# Tuning a minibinder against a putative excisionase

The starting design is a helical minibinder of 86 residues, modelled with its first two helices against a putative excisionase from Actinomycetes.

Target sequence: MPAMTATRTPERVLTVPEVAEHLRVEKHAVYTLIREGELRSIRVGRLIRVPESALTAFLLGDVL

Starting binder: GRRERILAEVFRRVAPVNTNLTQEHLQQLPQSKRLRFVRAWHRAARKVREEVMRLVREEGMSQEDAERLIIRELRRAMERIVRRLQ

In silico complex, binder last:
Amino acid sequence: MPAMTATRTPERVLTVPEVAEHLRVEKHAVYTLIREGELRSIRVGRLIRVPESALTAFLLGDVL
Amino acid sequence: GRRERILAEVFRRVAPVNTNLTQEHLQQLPQSKRLRFVRAWHRAARKVREEVMRLVREEGMSQEDAERLIIRELRRAMERIVRRLQ
Repeated sequence: MPAMTATRTPERVLTVPEVAEHLRVEKHAVYTLIREGELRSIRVGRLIRVPESALTAFLLGDVL
Repeated sequence: GRRERILAEVFRRVAPVNTNLTQEHLQQLPQSKRLRFVRAWHRAARKVREEVMRLVREEGMSQEDAERLIIRELRRAMERIVRRLQ
């Protein structure tokens, strides 16, 4: 199975609880930031994920 | 373009400083103020980002000067937000 271990490391995505821990806020606050368009997120099926770069961008004032 | 690559590098190099600064203050805030803080910070950081982008793109500010300016302006914005939340 060597080919499966040779893939490029993908960008880490965070769950809503993980973002909440990073920002030291409650999960409701994270959903508010996402709903208002201030924190970029992606959907994976029914799940919300936040790319690590989106969290960095949020703190630097970028909404992309 | 070249100016866009400069901006990308500036923001990449500033990101860990910015993260540390926000984490230091978040840890000290009561939970009731933290959503207000992160939203105010995002908005202030956006203004600083927009200003630096214009200076690099339109006035040719160097990578080093842009990095120094961002750090200085983010610290000033932090002081203003902390005062406002008190």

Binder helix 1 meets target H22 to R24 and also L59 and L60. Helix 2 runs past target L33, E38 and F58 toward the target's C-terminal loop. All structures and binding outcomes here are computed estimates, and none has been measured.

## Step 1

Problem: Binder I70, in helix 3, has no steady target contact. True or false: I70M would boost predicted affinity.

Solution: True, predicted affinity goes up, and I70M is kept. M70 grazes target L60, while binder V38 gains target L33 and binder H42 gains target D62. Flexible methionine may help the helices settle.

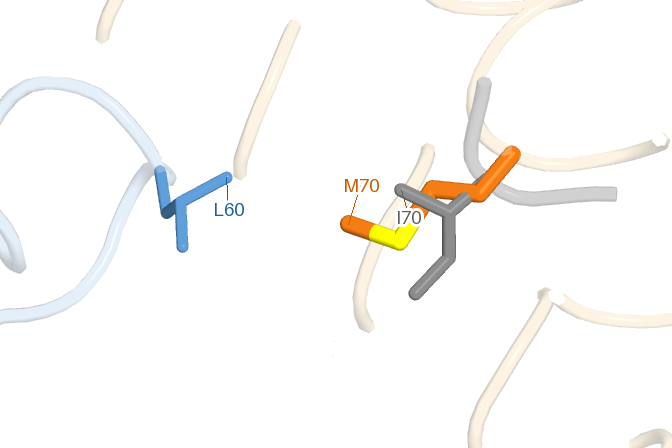
I70M beside target L60, with the old side chain gray, the new one orange and target residues blue. These views use one predicted model apiece and draw its polar contacts as dashes; only those that persist from model to model count as bonds in the text.

## Step 2

Problem: Binder M53, in helix 2, makes no lasting target contact. With M53E, would the binder be expected to hold on more firmly?

Solution: No, less firmly in the model. E53 finds no partner either, and binder H42 loses target E38. The contacts offer no clear cause.

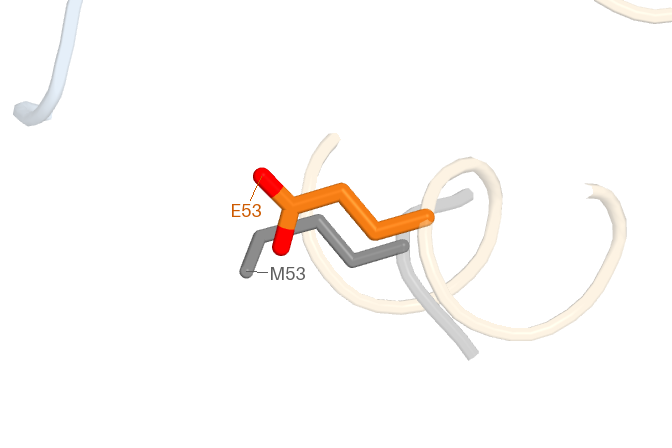
M53E, with no target residue near enough to draw.

## Step 3

Problem: Binder L26, in helix 1, rests against target L23 and R24. How does predicted binding shift, if at all, with L26K?

Solution: The prediction shifts sharply downward. K26 only brushes target R24, and binder V38 and H42 lose some packing. A positive charge probably sits poorly beside the target's arginine.

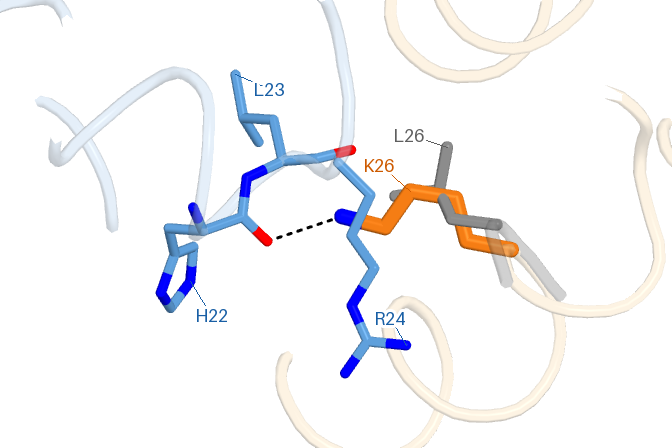
L26K with target H22, L23 and R24.

## Step 4

Problem: Binder A45, in helix 2, sits against target L60. True or false: A45S strengthens predicted binding.

Solution: False; predicted binding gets much weaker, and no reliable pose emerges. Burying a hydroxyl against leucine may be costly.

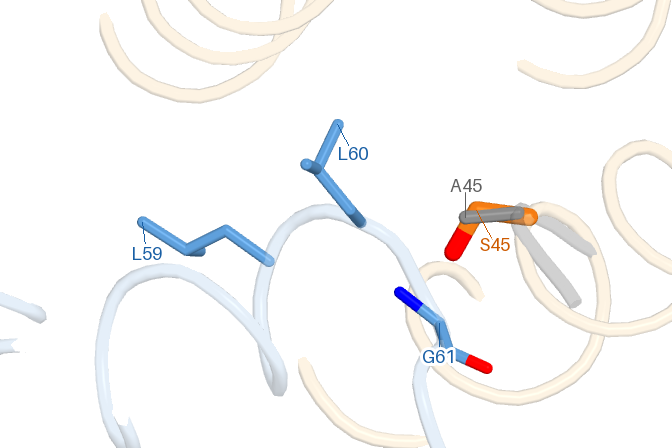
A45S with target L59, L60 and G61.

## Step 5

Problem: Binder L26 touches target L23 and R24. In helix 2, binder H42 contacts target E38, F58, G61 and D62, hydrogen-bonding to the F58 backbone, and binder R49 forms a salt bridge with target D62. Does predicted binding get worse or better with L26I/H42R/R49Q?

Solution: Most likely neither, so the running best stands. I26 keeps target R24, and R42 forms salt bridges with target E38 and D62. Q49 bonds to the target L60 backbone and touches V63. The mutations could be individually neutral or could offset one another.

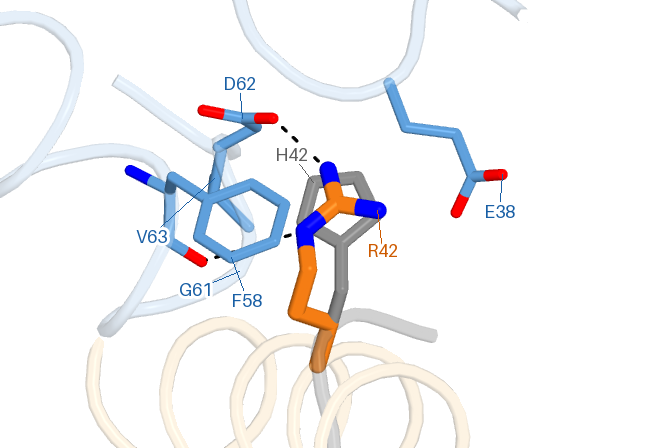
H42R with target E38, F58 and D62.

## Step 6

Problem: Binder N18, in helix 1, hydrogen-bonds to the target L59 backbone and touches L60. True or false: N18F would raise predicted affinity.

Solution: False; predicted affinity falls steeply. F18 has no steady target contact. Its ring cannot replace the amide's hydrogen bond, a likely anchor.

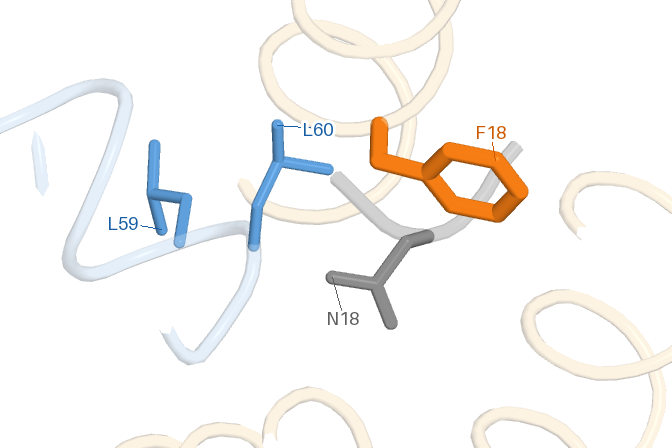
N18F with target L59 and L60.

## Step 7

Problem: Binder H42 lies among target E38, F58, G61 and D62. Would H42R alone give a firmer predicted hold?

Solution: No, the predicted hold is looser. R42 forms a salt bridge with target E38 and new backbone bonds, but loses the bond to target F58. Binder L35 and V38 also lose packing, so compact histidine may fit better.

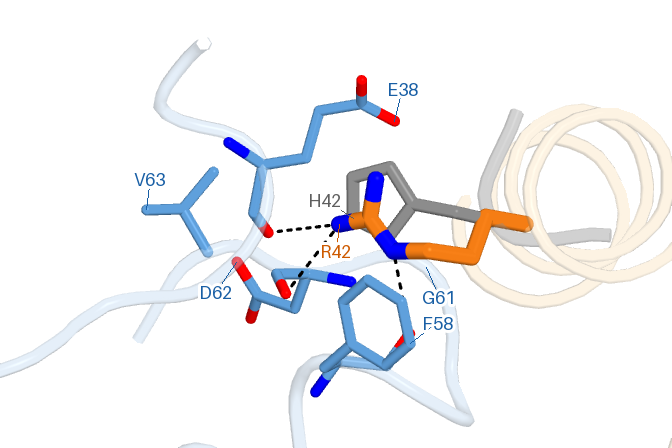
H42R with target E38, F58, G61 and D62.

## Step 8

Problem: Binder R46, in helix 2, lies against target G61. Does R46T move predicted binding, and which way?

Solution: It moves far downward in the prediction. T46 still touches target G61, and binder H42 loses target E38, which hardly explains so large a drop. Branched threonine may strain the helix, or the positive charge may matter near target D62.

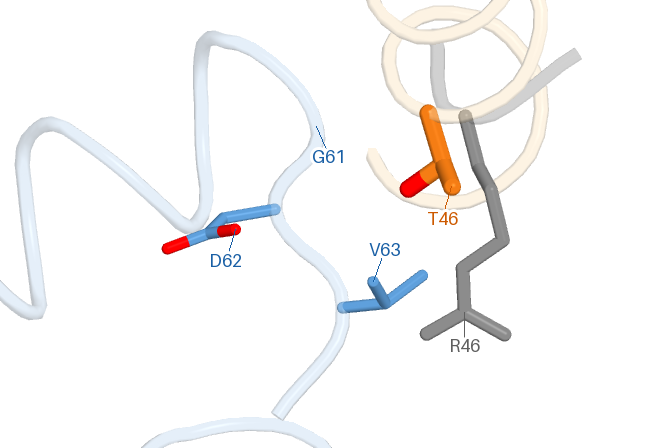
R46T with target G61, D62 and V63.

## Step 9

Problem: In helix 2, binder Q31 touches target E26, binder H42 bonds to target F58, and binder R49 pairs with target D62. True or false: Q31A/H42R/R49F strengthens predicted binding.

Solution: False; predicted binding is much weaker. A31 loses contact, R42 trades the backbone bond for salt bridges, and F49 lies on target L60 and V63. H42R, unfavorable alone, probably contributes, but the others' shares are unknown.

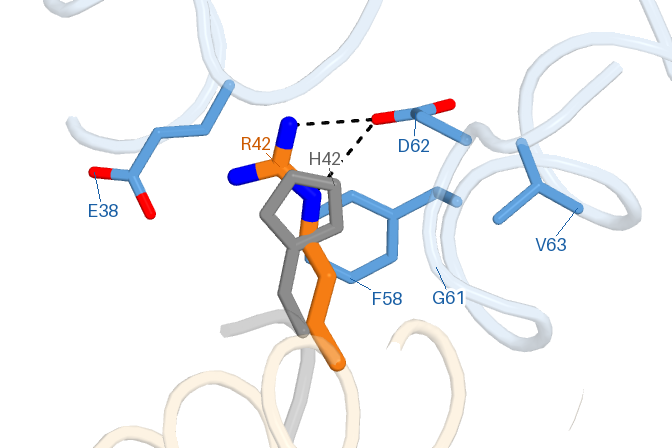
H42R with target E38, F58 and D62.

## Step 10

Problem: Binder L26 contacts target L23 and R24. Is predicted binding worse or better with L26I alone?

Solution: Better, by the prediction, and L26I joins I70M in the running best. I26 touches only target R24, which gains packing from binder Q23 and a backbone hydrogen bond from binder Q31. Isoleucine and lysine both give up target L23, so staying nonpolar seems to matter more than that contact. This gain may have offset H42R in step 5.

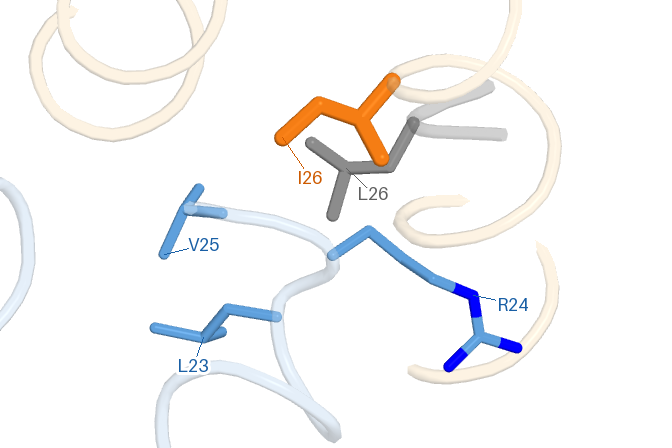
L26I with target L23, R24 and V25.

## Step 11

Problem: Binder T22, in helix 1, grazes target L59. In helix 2, binder L35 covers target A29, T32 and L33, and binder H42 bonds to target F58. True or false: T22I/L35Y/H42W would boost predicted affinity.

Solution: False; predicted affinity drops a long way. I22 rests on target L59, Y35 keeps leucine's partners, and W42 bonds to the backbone of target D62 instead of F58. The larger rings may fit poorly, though no mutation can be singled out.

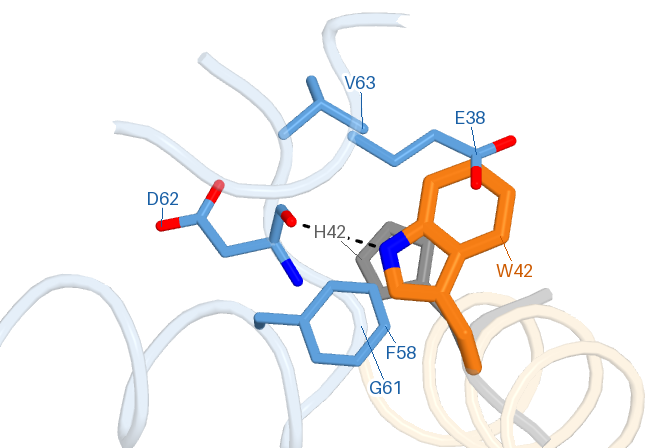
H42W with target F58, G61, D62 and V63.

## Step 12

Problem: In helix 1, binder T19 skims target H22 and L59, while binder Q23 bonds to the target H22 backbone and touches R24. Binder V38, in helix 2, meets target L33 and F58. Would T19G/Q23W/V38L be expected to grip more firmly?

Solution: No, far less firmly in the model. G19 and W23 make no steady contact, and L38 meets target L23 and F58. The binder shifts, and its N18 loses target L59 and L60. Added bulk or a helix loosened by glycine could be responsible.

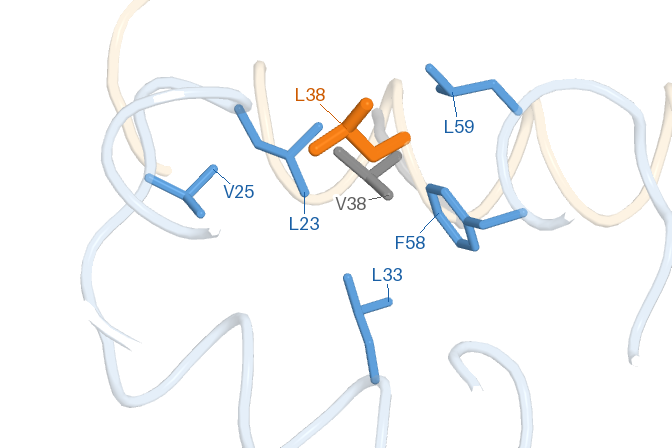
V38L with target L23, L33 and F58.

## Step 13

Problem: Binder T19 skims target H22 and L59, binder R49 pairs with target D62, and binder M53 has no steady partner. How does predicted binding shift, if at all, with T19L/R49L/M53E?

Solution: The prediction shifts upward, and all three mutations carry forward. L19 keeps the same light contacts, L49 lies on target L60 and V63, and E53 grazes target V63. Binder F11 gains target L64. Extra nonpolar contact may help, but the credit belongs to the set, which includes a mutation that was unfavorable alone.

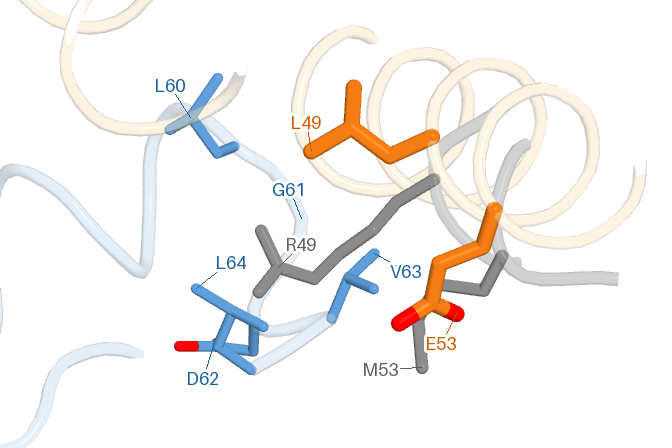
R49L/M53E with target L60, D62, V63 and L64.

## Step 14

Problem: Binder R39, in helix 2, forms salt bridges with target E36 and E38. True or false: R39Y strengthens predicted binding.

Solution: False; predicted binding weakens greatly. Y39 leans on target L33 and E38, but both salt bridges vanish. This acidic patch appears to need a positive partner.

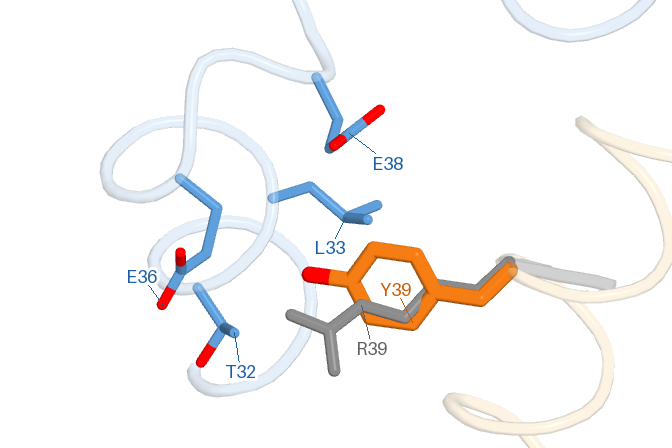
R39Y with target L33, E36 and E38.

## Step 15

Problem: Binder N20, in helix 1, has no steady contact. Binder W41, in helix 2, rests on target L59 and bonds to its backbone, and binder L49 covers target L60 and V63. Does N20A/W41D/L49R make predicted binding worse or better?

Solution: Much worse, most likely, and the binder cannot be placed with confidence. Replacing a large ring with a short, charged group beside leucine is a plausible cause, though it is not isolated.

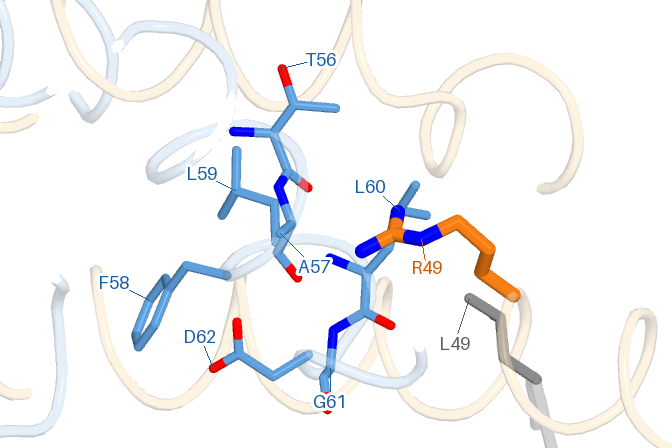
L49R overlaid on the running best's pose, with target L60, G61 and D62.

## Step 16

Problem: Binder L19 skims target H22 and L59, binder S32 in helix 2 has no steady contact, and binder W41 engages target L59. True or false: L19A/S32D/W41H would lift predicted affinity.

Solution: False; predicted affinity goes down. A19 grazes only target H22, and D32 finds no partner. H41 keeps the backbone bond to target L59 but loses the packing, which may account for part of the decline.

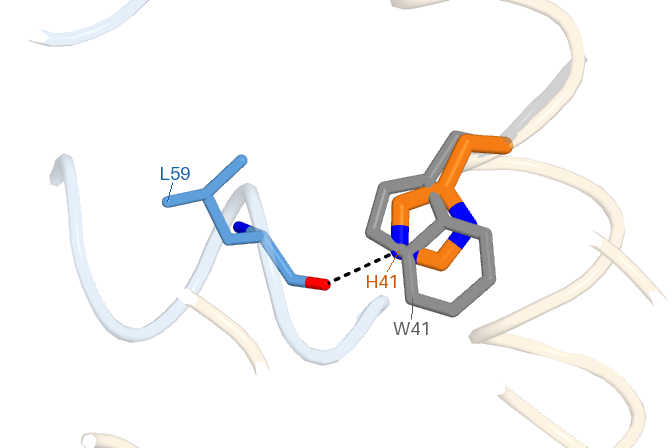
W41H with target L59.

## Step 17

Problem: Binder W41 engages target L59, binder K47 in helix 2 has no steady contact, and binder L49 covers target L60 and V63. Would W41D/K47R/L49R give a firmer predicted hold?

Solution: No, the predicted hold is far weaker, with no dependable pose. Sharing W41D/L49R with step 15 casts suspicion on one or both of those mutations.

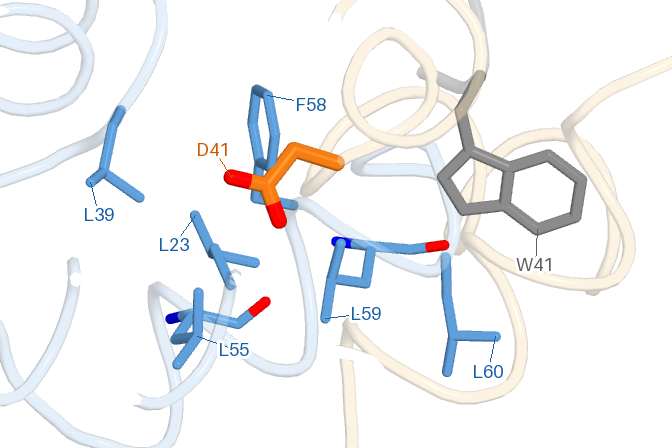
W41D overlaid on the running best's pose, with target F58, L59 and L60.

## Step 18

Problem: Binder L49 lies on target L60 and V63. How does predicted binding change, if at all, with L49R alone?

Solution: The prediction stays about level, and the running best keeps L49. R49 touches target V63 and bonds to the backbones of target L60, G61 and D62, perhaps compensating for lost packing. This points to W41D in steps 15 and 17, and suggests that R49L alone does not explain step 13.

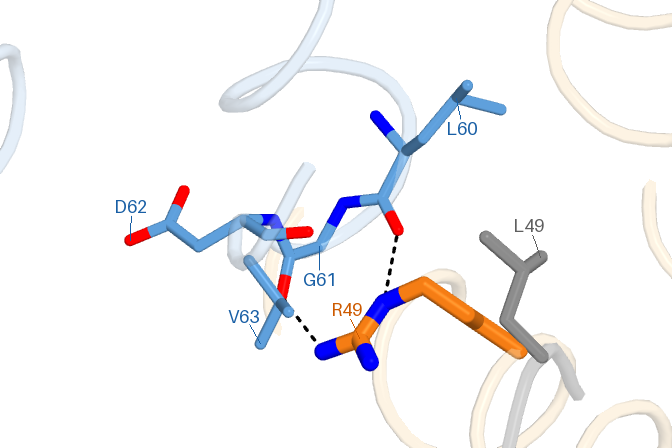
L49R with target L60, G61, D62 and V63.

## What this target wants from a binder

The overall best is the step 13 design, T19L/L26I/R49L/M53E/I70M, predicted to bind far better than the start and modelled with a confident interface.

Final binder: GRRERILAEVFRRVAPVNLNLTQEHIQQLPQSKRLRFVRAWHRAARKVLEEVERLVREEGMSQEDAERLMIRELRRAMERIVRRLQ

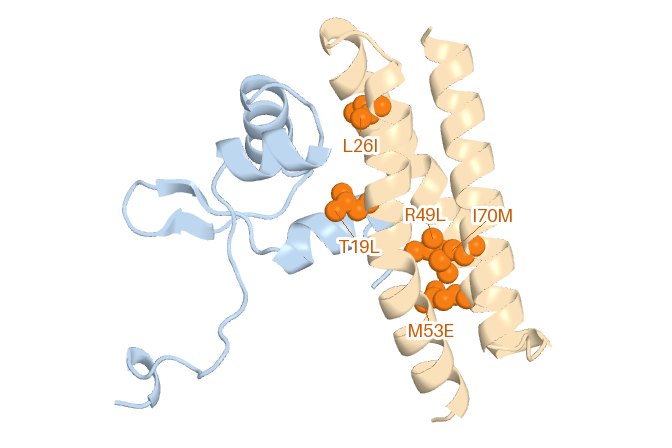
The final complex, with the target pale blue, the binder pale orange and side chains that differ from the start as orange spheres.

The predictions favor a binder that surrounds target F58, L59 and L60 with nonpolar packing and hydrogen bonds to the backbone. On the binder, that means an amide at N18, a large ring that donates a hydrogen bond at W41, a compact histidine at H42 and a small nonpolar residue at A45.

They also favor isoleucine at binder position 26 beside target R24, arginine at 39 facing target E36 and E38, and arginine at 46 beside target G61. Binder Q23, Q31, L35 and V38 extend the interface, though they are changed only in groups. Binder position 49 accepts leucine or arginine, and methionine is preferred to isoleucine at 70.

The predictions discourage lysine at binder position 26, serine at 45, threonine at 46, aromatic replacements at 18 and 39, and probably aspartate at 41. A new salt bridge is no guarantee of a predicted gain, as H42R shows.